Binding a surface of uridine kinase with a helical minibinder

Uridine kinase from Bacillales presented a site of mixed chemistry, where aliphatic and aromatic side chains from helices and strands lay among charged groups, loops and exposed backbone. A binder covering such a surface had to displace water from the nonpolar parts without leaving buried polar groups short of partners.

The target sequence was: MIIGIDGLGGSGKTIYARELQQQIGGSMLFHLDDFIHTKKIRYNDEFEEWYGYYHLQWRYDYLIETLLRPMKSGLCVNQTVEFYDKENDCHLRRCIEIPIGTTVIIEGVFLQRSELRQYFDFVIYLDVDKETRLKRVVERDLYIGSEEEITHKYENRYFPAEETYSEKCNPLALADFIQK

The starting binder, 73 residues long, was: DDEDDPSIVQQIIILYAEVDREARMLENILKKIIEDDDPDEETIEKLEETIEYLEGAKEYLRELFRELNRQQQ

Predicted starting complex, target first:
């Protein structure tokens, strides 16, 4: 089965997903951030920053065809899968084997969009207020840039896309469980 | 030590995952039996019934999740 750990940026999805994986023997964890396009595609000057994040970033068709649909078939999955390499802004291939009966955990943003929601058997939404999330991401990202640069990026790219997600998909209403 | 233990909700998710694994493993066994040269119909029927009970148990666990979610609201 496929469990989704959904939440907005800075909600603690990665930590929550790792903890759950440790408790479910033989489970596998995938990160949606491994299934993104290169910077040339996701940062497009013809569009606003939030549009790039919401509409241009995610390799949904690739993820669906390579992993999600095969996992729903009830068969063992044996695929060569591309994963995003942040250091080199490219994709690296790995052989992935998912035995029958394996629980797969996927953590990421926007998991309950209409493109993806049907593939999750169970979705947990991490409901963390914007102020707490912003504090976490600023502290995490300070080694990359100034607080002003980070805040500006969140205000123009991430927060508007997250508001669009909340308005279009109503993830609080769709989730099977809300973790506060 | 309590903060390191899985929550009640997480424990139920773990149980849900275990039941799902058992159902998938029985489906795989059923597939192998059906492909056998002379499959036993009573064995097939019992396996199908057992799988159905496990899927039913998953639905009860899902309702329990919904109840726990409502109580925290």

The structures and binding outcomes described here were all estimated by computation, and none was measured.

In the starting model, the binder's first helix ran past target Gln23, Leu20, Ile24 and Met1 toward the loop bearing Ile100 and Gly101. Its second helix met target Phe122 and the stretch from Asp176 to Ile178. Each variant was made from the current lead, initially this design, and compared with it.

The first variant changed binder aspartate 5 to phenylalanine, early in the first helix, where the aspartate had no lasting contact with the target. Relative to the current lead, predicted binding persisted essentially unchanged. The phenylalanine found no steady partner either, suggesting that added hydrophobic surface was of little use with nothing to cover. It was not kept.

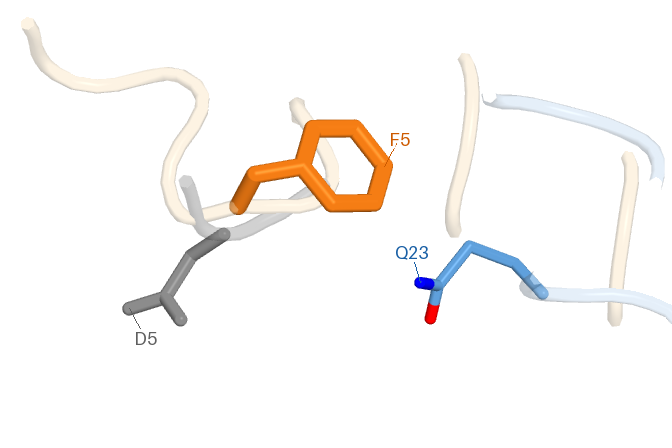
Binder aspartate 5 to phenylalanine is shown with target Gln23, with the old side chain in gray, the new one in orange and the target residue in blue. Each close-up shows one of several predicted models, with close polar atoms joined by dashes; only those that persist from model to model count as bonds in the text.

Binder alanine 17 to asparagine replaced a first-helix methyl group that rested against target Ile24 and Thr103. Owing to this mutation, the modelled complex weakened greatly, and alanine stayed. The asparagine touched target Met1 and hydrogen-bonded to Thr103 but left Ile24, while binder Arg21 parted from target Gly101. A larger, polar group probably fitted this spot poorly, and its hydrogen bond may not have repaid the cost of shedding water.

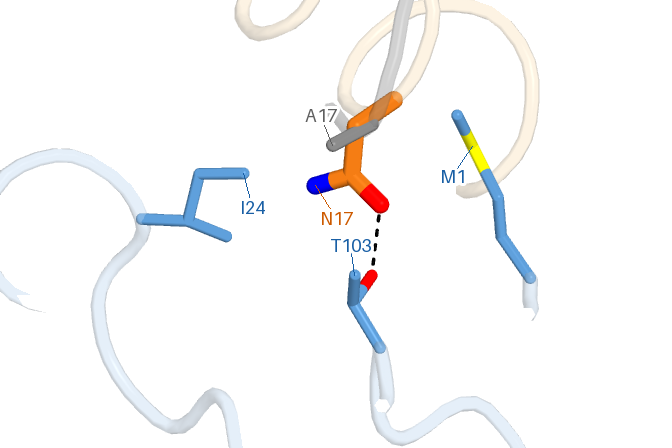
Binder alanine 17 to asparagine is shown with target Met1, Ile24 and Thr103.

The next variant combined three first-helix mutations: proline 6 to lysine, isoleucine 13 to leucine and arginine 24 to serine. The proline had touched target Gln23, the isoleucine Leu20 and Ile124, and the arginine Gly101. On this prediction, the combination would make binding about the same, and it was set aside. The lysine reached target Gln179, the leucine lay against Ile3, Leu20 and Phe122, and the serine only grazed Ile100 and Gly101. Each mutation may have been neutral, or gains and losses may have cancelled.

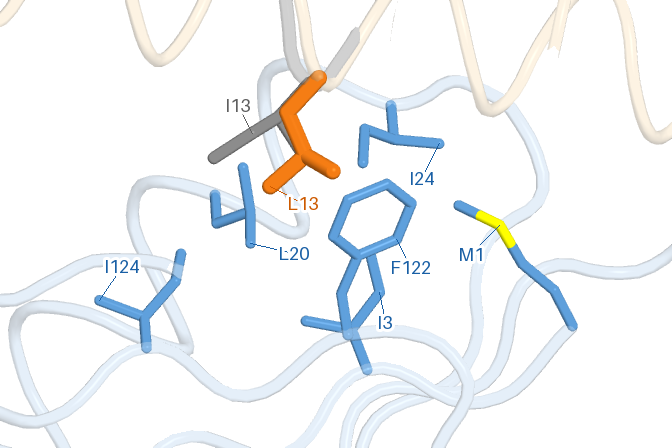
Binder isoleucine 13 to leucine is shown with target Ile3, Leu20, Phe122, Ile124 and their neighbors.

At the end of the binder's second helix, glutamine 72 to methionine replaced a residue that lay on target Phe177 and hydrogen-bonded to the backbone of Ile178. In the model, the mutation seemed inconsequential for binding and was not adopted. Methionine kept the aromatic contact but lost the hydrogen bond, which, so near the chain's end, was perhaps worth little.

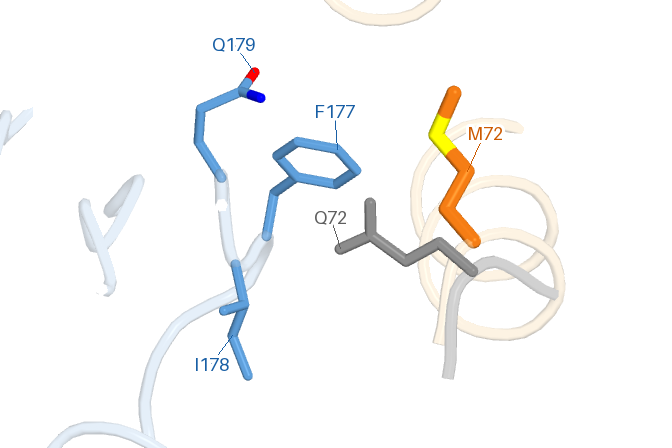
Binder glutamine 72 to methionine is shown with target Phe177, Ile178 and Gln179.

Binder aspartate 20 to leucine altered a first-helix residue lying against target Met1. Per the model, this probably lowered affinity, so aspartate was retained. The leucine still touched Met1, but binder Ile13, Ala17 and Arg24 lost their respective contacts with target Leu20, Ile24 and Gly101. The bulkier, nonpolar side chain may have shifted the seating of the helix.

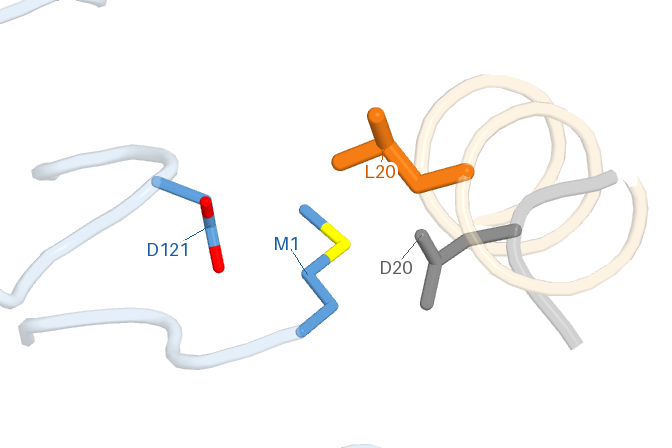
Binder aspartate 20 to leucine is shown with target Met1 and Asp121.

Binder phenylalanine 65 to valine removed a second-helix ring that leaned on target Phe122. Relative to the current lead, computed binding improved, and this variant became the lead. The valine touched target Asp176 and Phe177 as well as Phe122. Binder Tyr16 and Arg62 also met target Phe122, and binder Gln10 hydrogen-bonded to target Tyr16, although binder Ile13 lost target Leu20. That a smaller residue reached more neighbors suggested that the ring had kept the helix from settling closely.

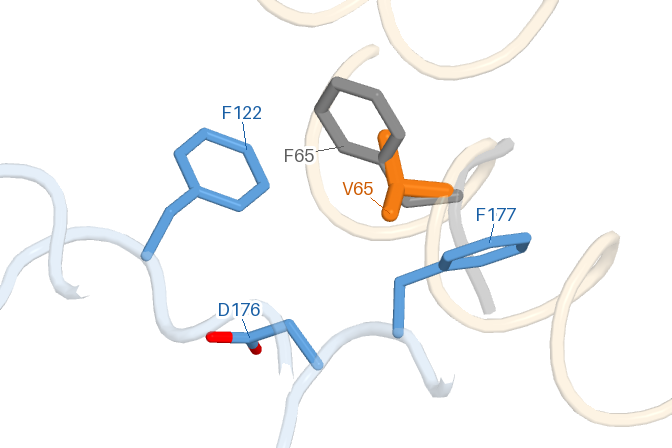
Binder phenylalanine 65 to valine is shown with target Phe122, Asp176 and Phe177.

The first helix then received glutamine 10 to phenylalanine, isoleucine 13 to leucine and lysine 31 to arginine together. The glutamine had hydrogen-bonded to target Tyr16, the isoleucine had touched Phe122 and Ile124, and the lysine had just brushed Leu75. On this prediction, the set would make binding stronger, and all three were carried forward. Binder Phe10 spread across Tyr16, Glu19 and Leu20 of the target helix, binder Leu13 bridged target Leu20 and Phe122, and binder Arg31 rested on target Leu75. Broader nonpolar burial was a plausible cause, but no single mutation could be credited.

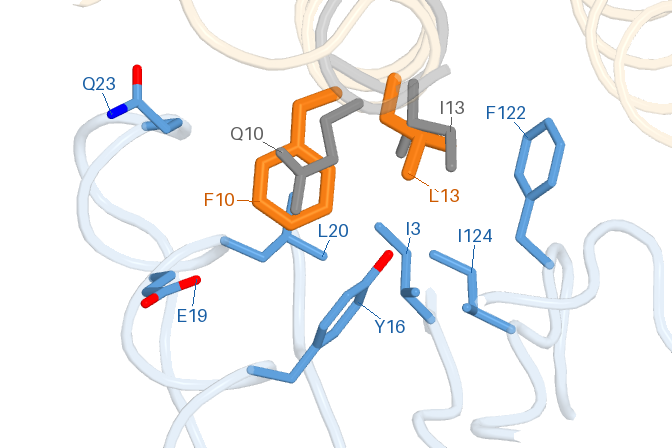
Binder glutamine 10 to phenylalanine and isoleucine 13 to leucine are shown with target Tyr16, Glu19, Leu20, Phe122 and their neighbors.

Binder arginine 21 to lysine exchanged one cation for another where the first helix touched target Gly101. In the current lead, it seemed inconsequential for predicted binding, and arginine remained. Lysine made the same contact, implying that the guanidinium group had no special role there.

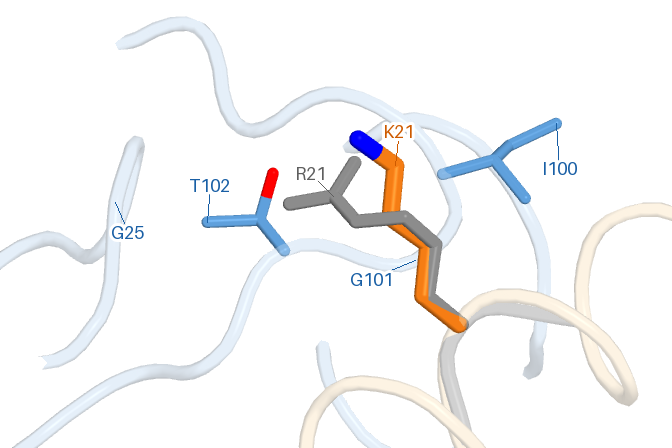
Binder arginine 21 to lysine is shown with target Gly25, Ile100, Gly101 and Thr102.

Binder arginine 21 to tyrosine placed a neutral ring at the same contact with target Gly101. Per the model, this probably did not alter affinity, and the lead stood. Tyrosine also lay on Gly101, while binder Asp20 lost both its packing against target Met1 and the hydrogen bond it had by then formed to that residue's backbone. Glycine, having no side chain to complement, apparently accepted quite different partners.

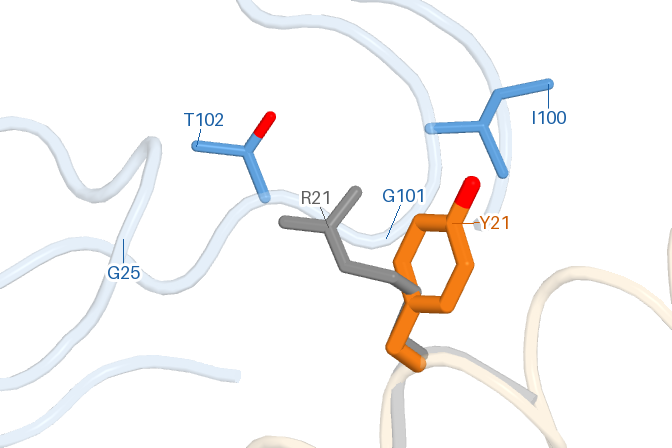
Binder arginine 21 to tyrosine is shown with target Gly25, Ile100, Gly101 and Thr102.

Binder phenylalanine 10 to isoleucine replaced the ring covering target Tyr16, Glu19 and Leu20. Relative to the current lead, modelled binding held about level, and phenylalanine was kept. The isoleucine reached only target Leu20, while binder Leu13 gained target Ile3. An aromatic ring therefore appeared dispensable, perhaps because either hydrophobic residue could shield Leu20.

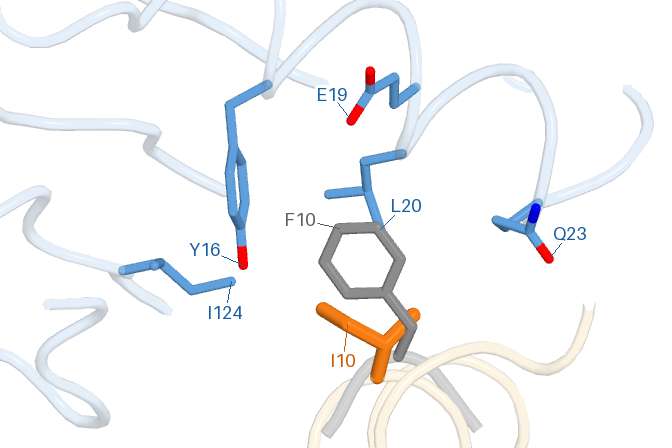
Binder phenylalanine 10 to isoleucine is shown with target Tyr16, Glu19, Leu20, Gln23 and Ile124.

Binder aspartate 20 to isoleucine removed the residue that touched target Met1 and hydrogen-bonded to its backbone. Owing to this mutation, the predicted complex weakened severely, and the variant was dropped. The binder could not be placed reliably, so no new contacts could be read. With the earlier leucine result, this suggested a preference for a short polar group beside the start of the target chain. The hydrogen bond alone was an unlikely explanation, since the Tyr21 variant had lost it without evident cost.

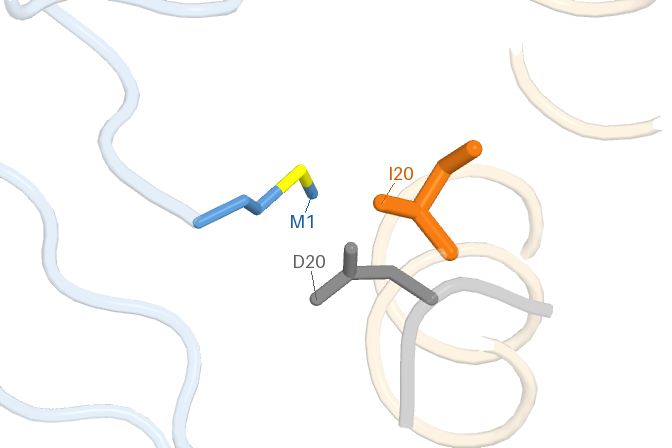
Binder aspartate 20 to isoleucine is shown with target Met1, with the variant laid onto the earlier design's pose.

Binder proline 6 to lysine was next made alone, replacing the ring that touched target Gln23. On this prediction, it would make binding stronger, and the variant became the current lead. The lysine lay along target Tyr16 and Gln179 and formed a salt bridge with Glu19, while binder Phe10 picked up target Gln23. A long side chain ending in a positive charge probably suited this pairing of aromatic and acidic neighbors. The same lysine had made no salt bridge in the earlier combination, so its value may have depended on the surrounding residues.

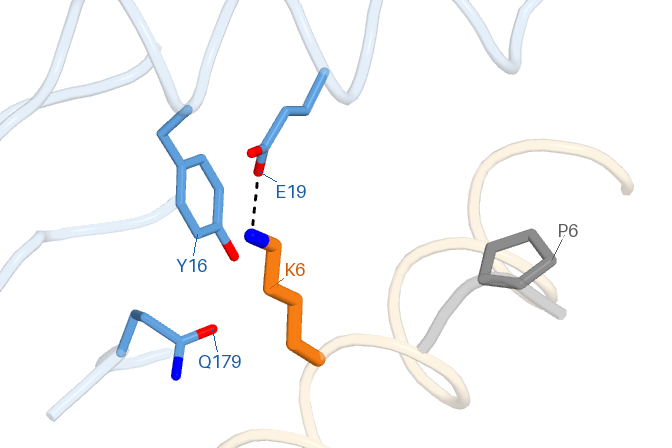
Binder proline 6 to lysine is shown with target Tyr16, Glu19 and Gln179, with the old binder laid onto the new pose.

Another variant joined binder valine 9 to leucine, leucine 15 to lysine and glycine 56 to alanine. Of the old residues, only the valine had a steady partner, target Phe177. Together the mutations seemed inconsequential for computed binding, and none was kept. Binder Leu9 reached target Ile124 as well as Phe177, while the other two stayed out of contact. Valine may already have supplied most of the useful burial.

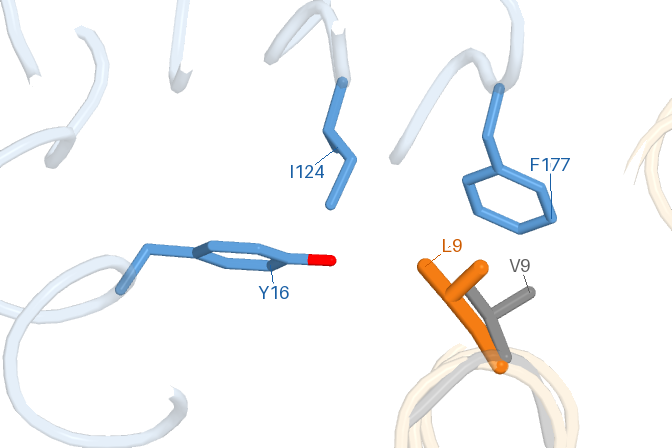
Binder valine 9 to leucine is shown with target Tyr16, Ile124 and Phe177.

Binder alanine 17 to proline altered the residue seated on target Ile24. Per the model, this probably lowered affinity sharply, and alanine again stayed. The proline touched target Met1 instead, binder Asp20 lost its hold on Met1, and binder Arg21 left target Gly101. Lacking an amide hydrogen, proline may have distorted the helix. Asparagine had also lost the Ile24 contact, so both results pointed to a close fit around alanine.

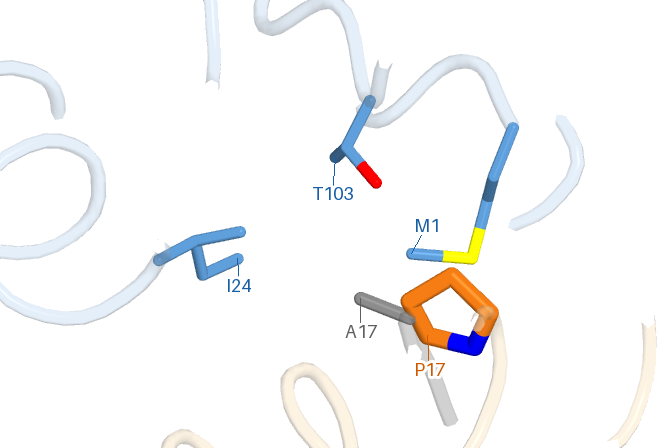
Binder alanine 17 to proline is shown with target Met1, Ile24 and Thr103.

Binder methionine 25 to glutamine put an amide where the first helix leaned on target Ile100. Relative to the current lead, predicted binding was little changed, and methionine remained. Glutamine hydrogen-bonded to the backbone of Ile100, apparently trading a nonpolar contact for a polar one of similar worth.

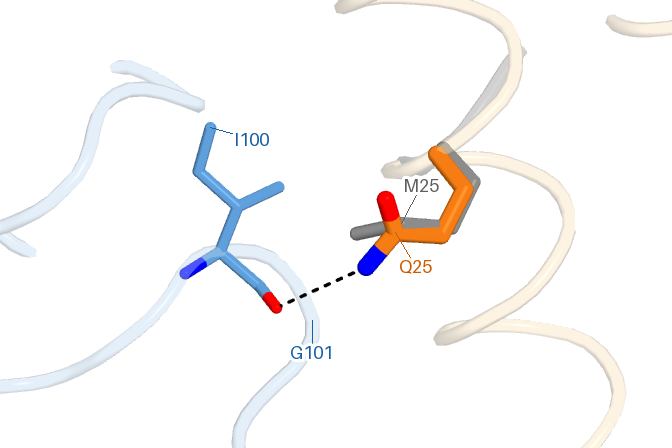
Binder methionine 25 to glutamine is shown with target Ile100 and Gly101.

Binder arginine 21 to lysine recurred, now in the lead carrying Lys6, where the arginine still touched target Gly101. With this mutation, the modelled complex stayed about as stable as before, and the lead was unchanged. Lysine preserved the contact, again suggesting a tolerant position. Binder Gln72 lost its hydrogen bond to target Ile178, with no apparent penalty.

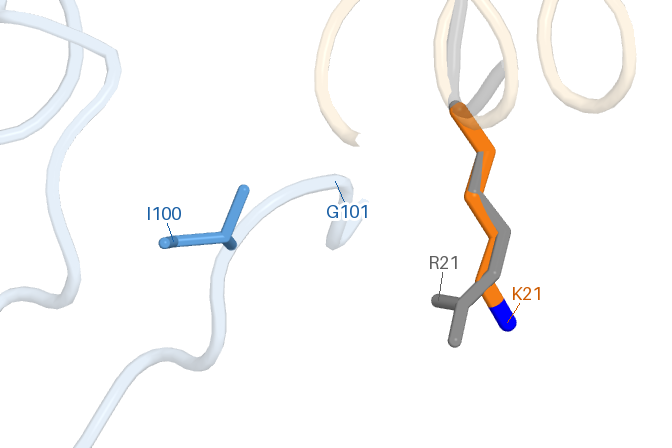
Binder arginine 21 to lysine is shown with target Ile100 and Gly101.

Binder arginine 24 to serine, made alone this time, shortened the other side chain resting on target Gly101. On this prediction, it would make binding scarcely different, and it was not adopted. The serine only skimmed target Ile100 and Gly101, so the arginine's contact with this loop had probably contributed little.

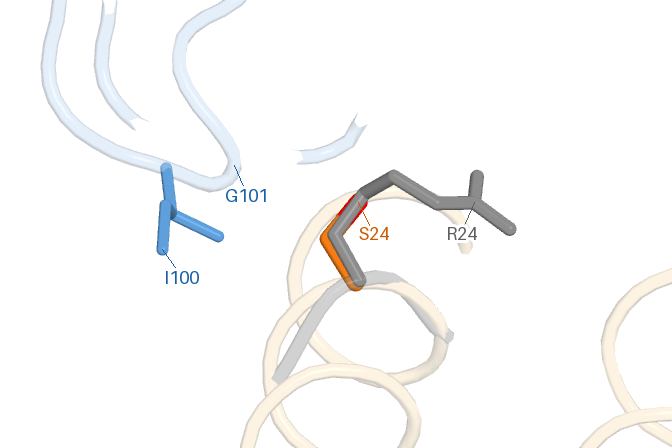
Binder arginine 24 to serine is shown with target Ile100 and Gly101.

Binder valine 9 to leucine, isoleucine 14 to valine and arginine 21 to lysine were made together, at residues touching target Phe177, Gln23 and Gly101 respectively. In the current lead, they seemed inconsequential for predicted binding and were not carried forward. Each kept its partner, and the leucine again added target Ile124. These conservative exchanges probably left the character of the interface much as it was.

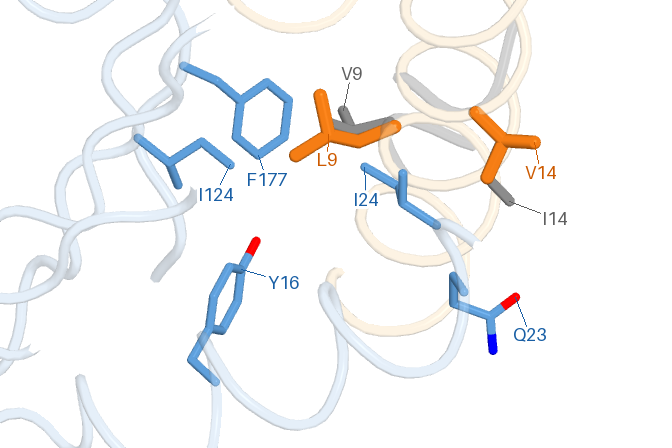
Binder valine 9 to leucine and isoleucine 14 to valine are shown with target Tyr16, Gln23, Ile24, Ile124 and Phe177.

The best design overall carried proline 6 to lysine, glutamine 10 to phenylalanine, isoleucine 13 to leucine, lysine 31 to arginine and phenylalanine 65 to valine. It was predicted to bind far better than the starting design, through a confidently modelled interface.

Its sequence was: DDEDDKSIVFQILILYAEVDREARMLENILRKIIEDDDPDEETIEKLEETIEYLEGAKEYLRELVRELNRQQQ

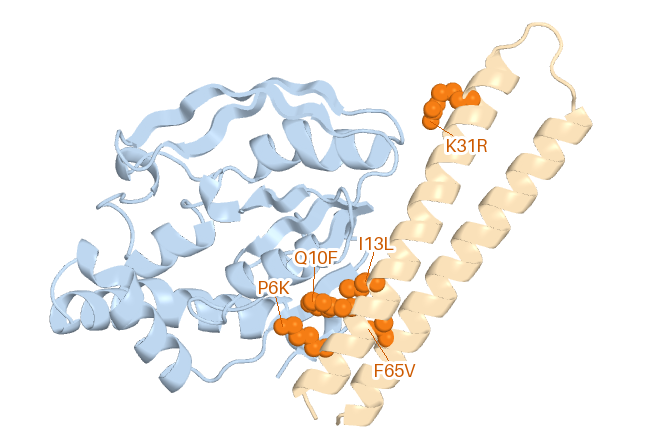
The whole final complex is shown with the target in pale blue, the binder in pale orange and the side chains that differ from the start as orange spheres.

The predictions favored a hydrophobic face at binder positions 9, 10 and 13, covering target Leu20, Phe122 and Phe177, with some latitude in side-chain shape. Beside it they favored lysine at position 6, within reach of target Glu19, and compact valine over phenylalanine at 65. In the final model, binder Arg62 and Arg66 formed salt bridges with target Asp176, and binder Asn69 hydrogen-bonded to the backbone of target Ile178, although no mutation tested these residues. Binder positions 21, 24 and 25, facing the target loop, tolerated the replacements tried, as did position 72. The clearest preferences were for keeping alanine at 17 and aspartate at 20: the predictions disfavored a larger polar residue or a helix breaker at the former, and a branched hydrophobic side chain at the latter.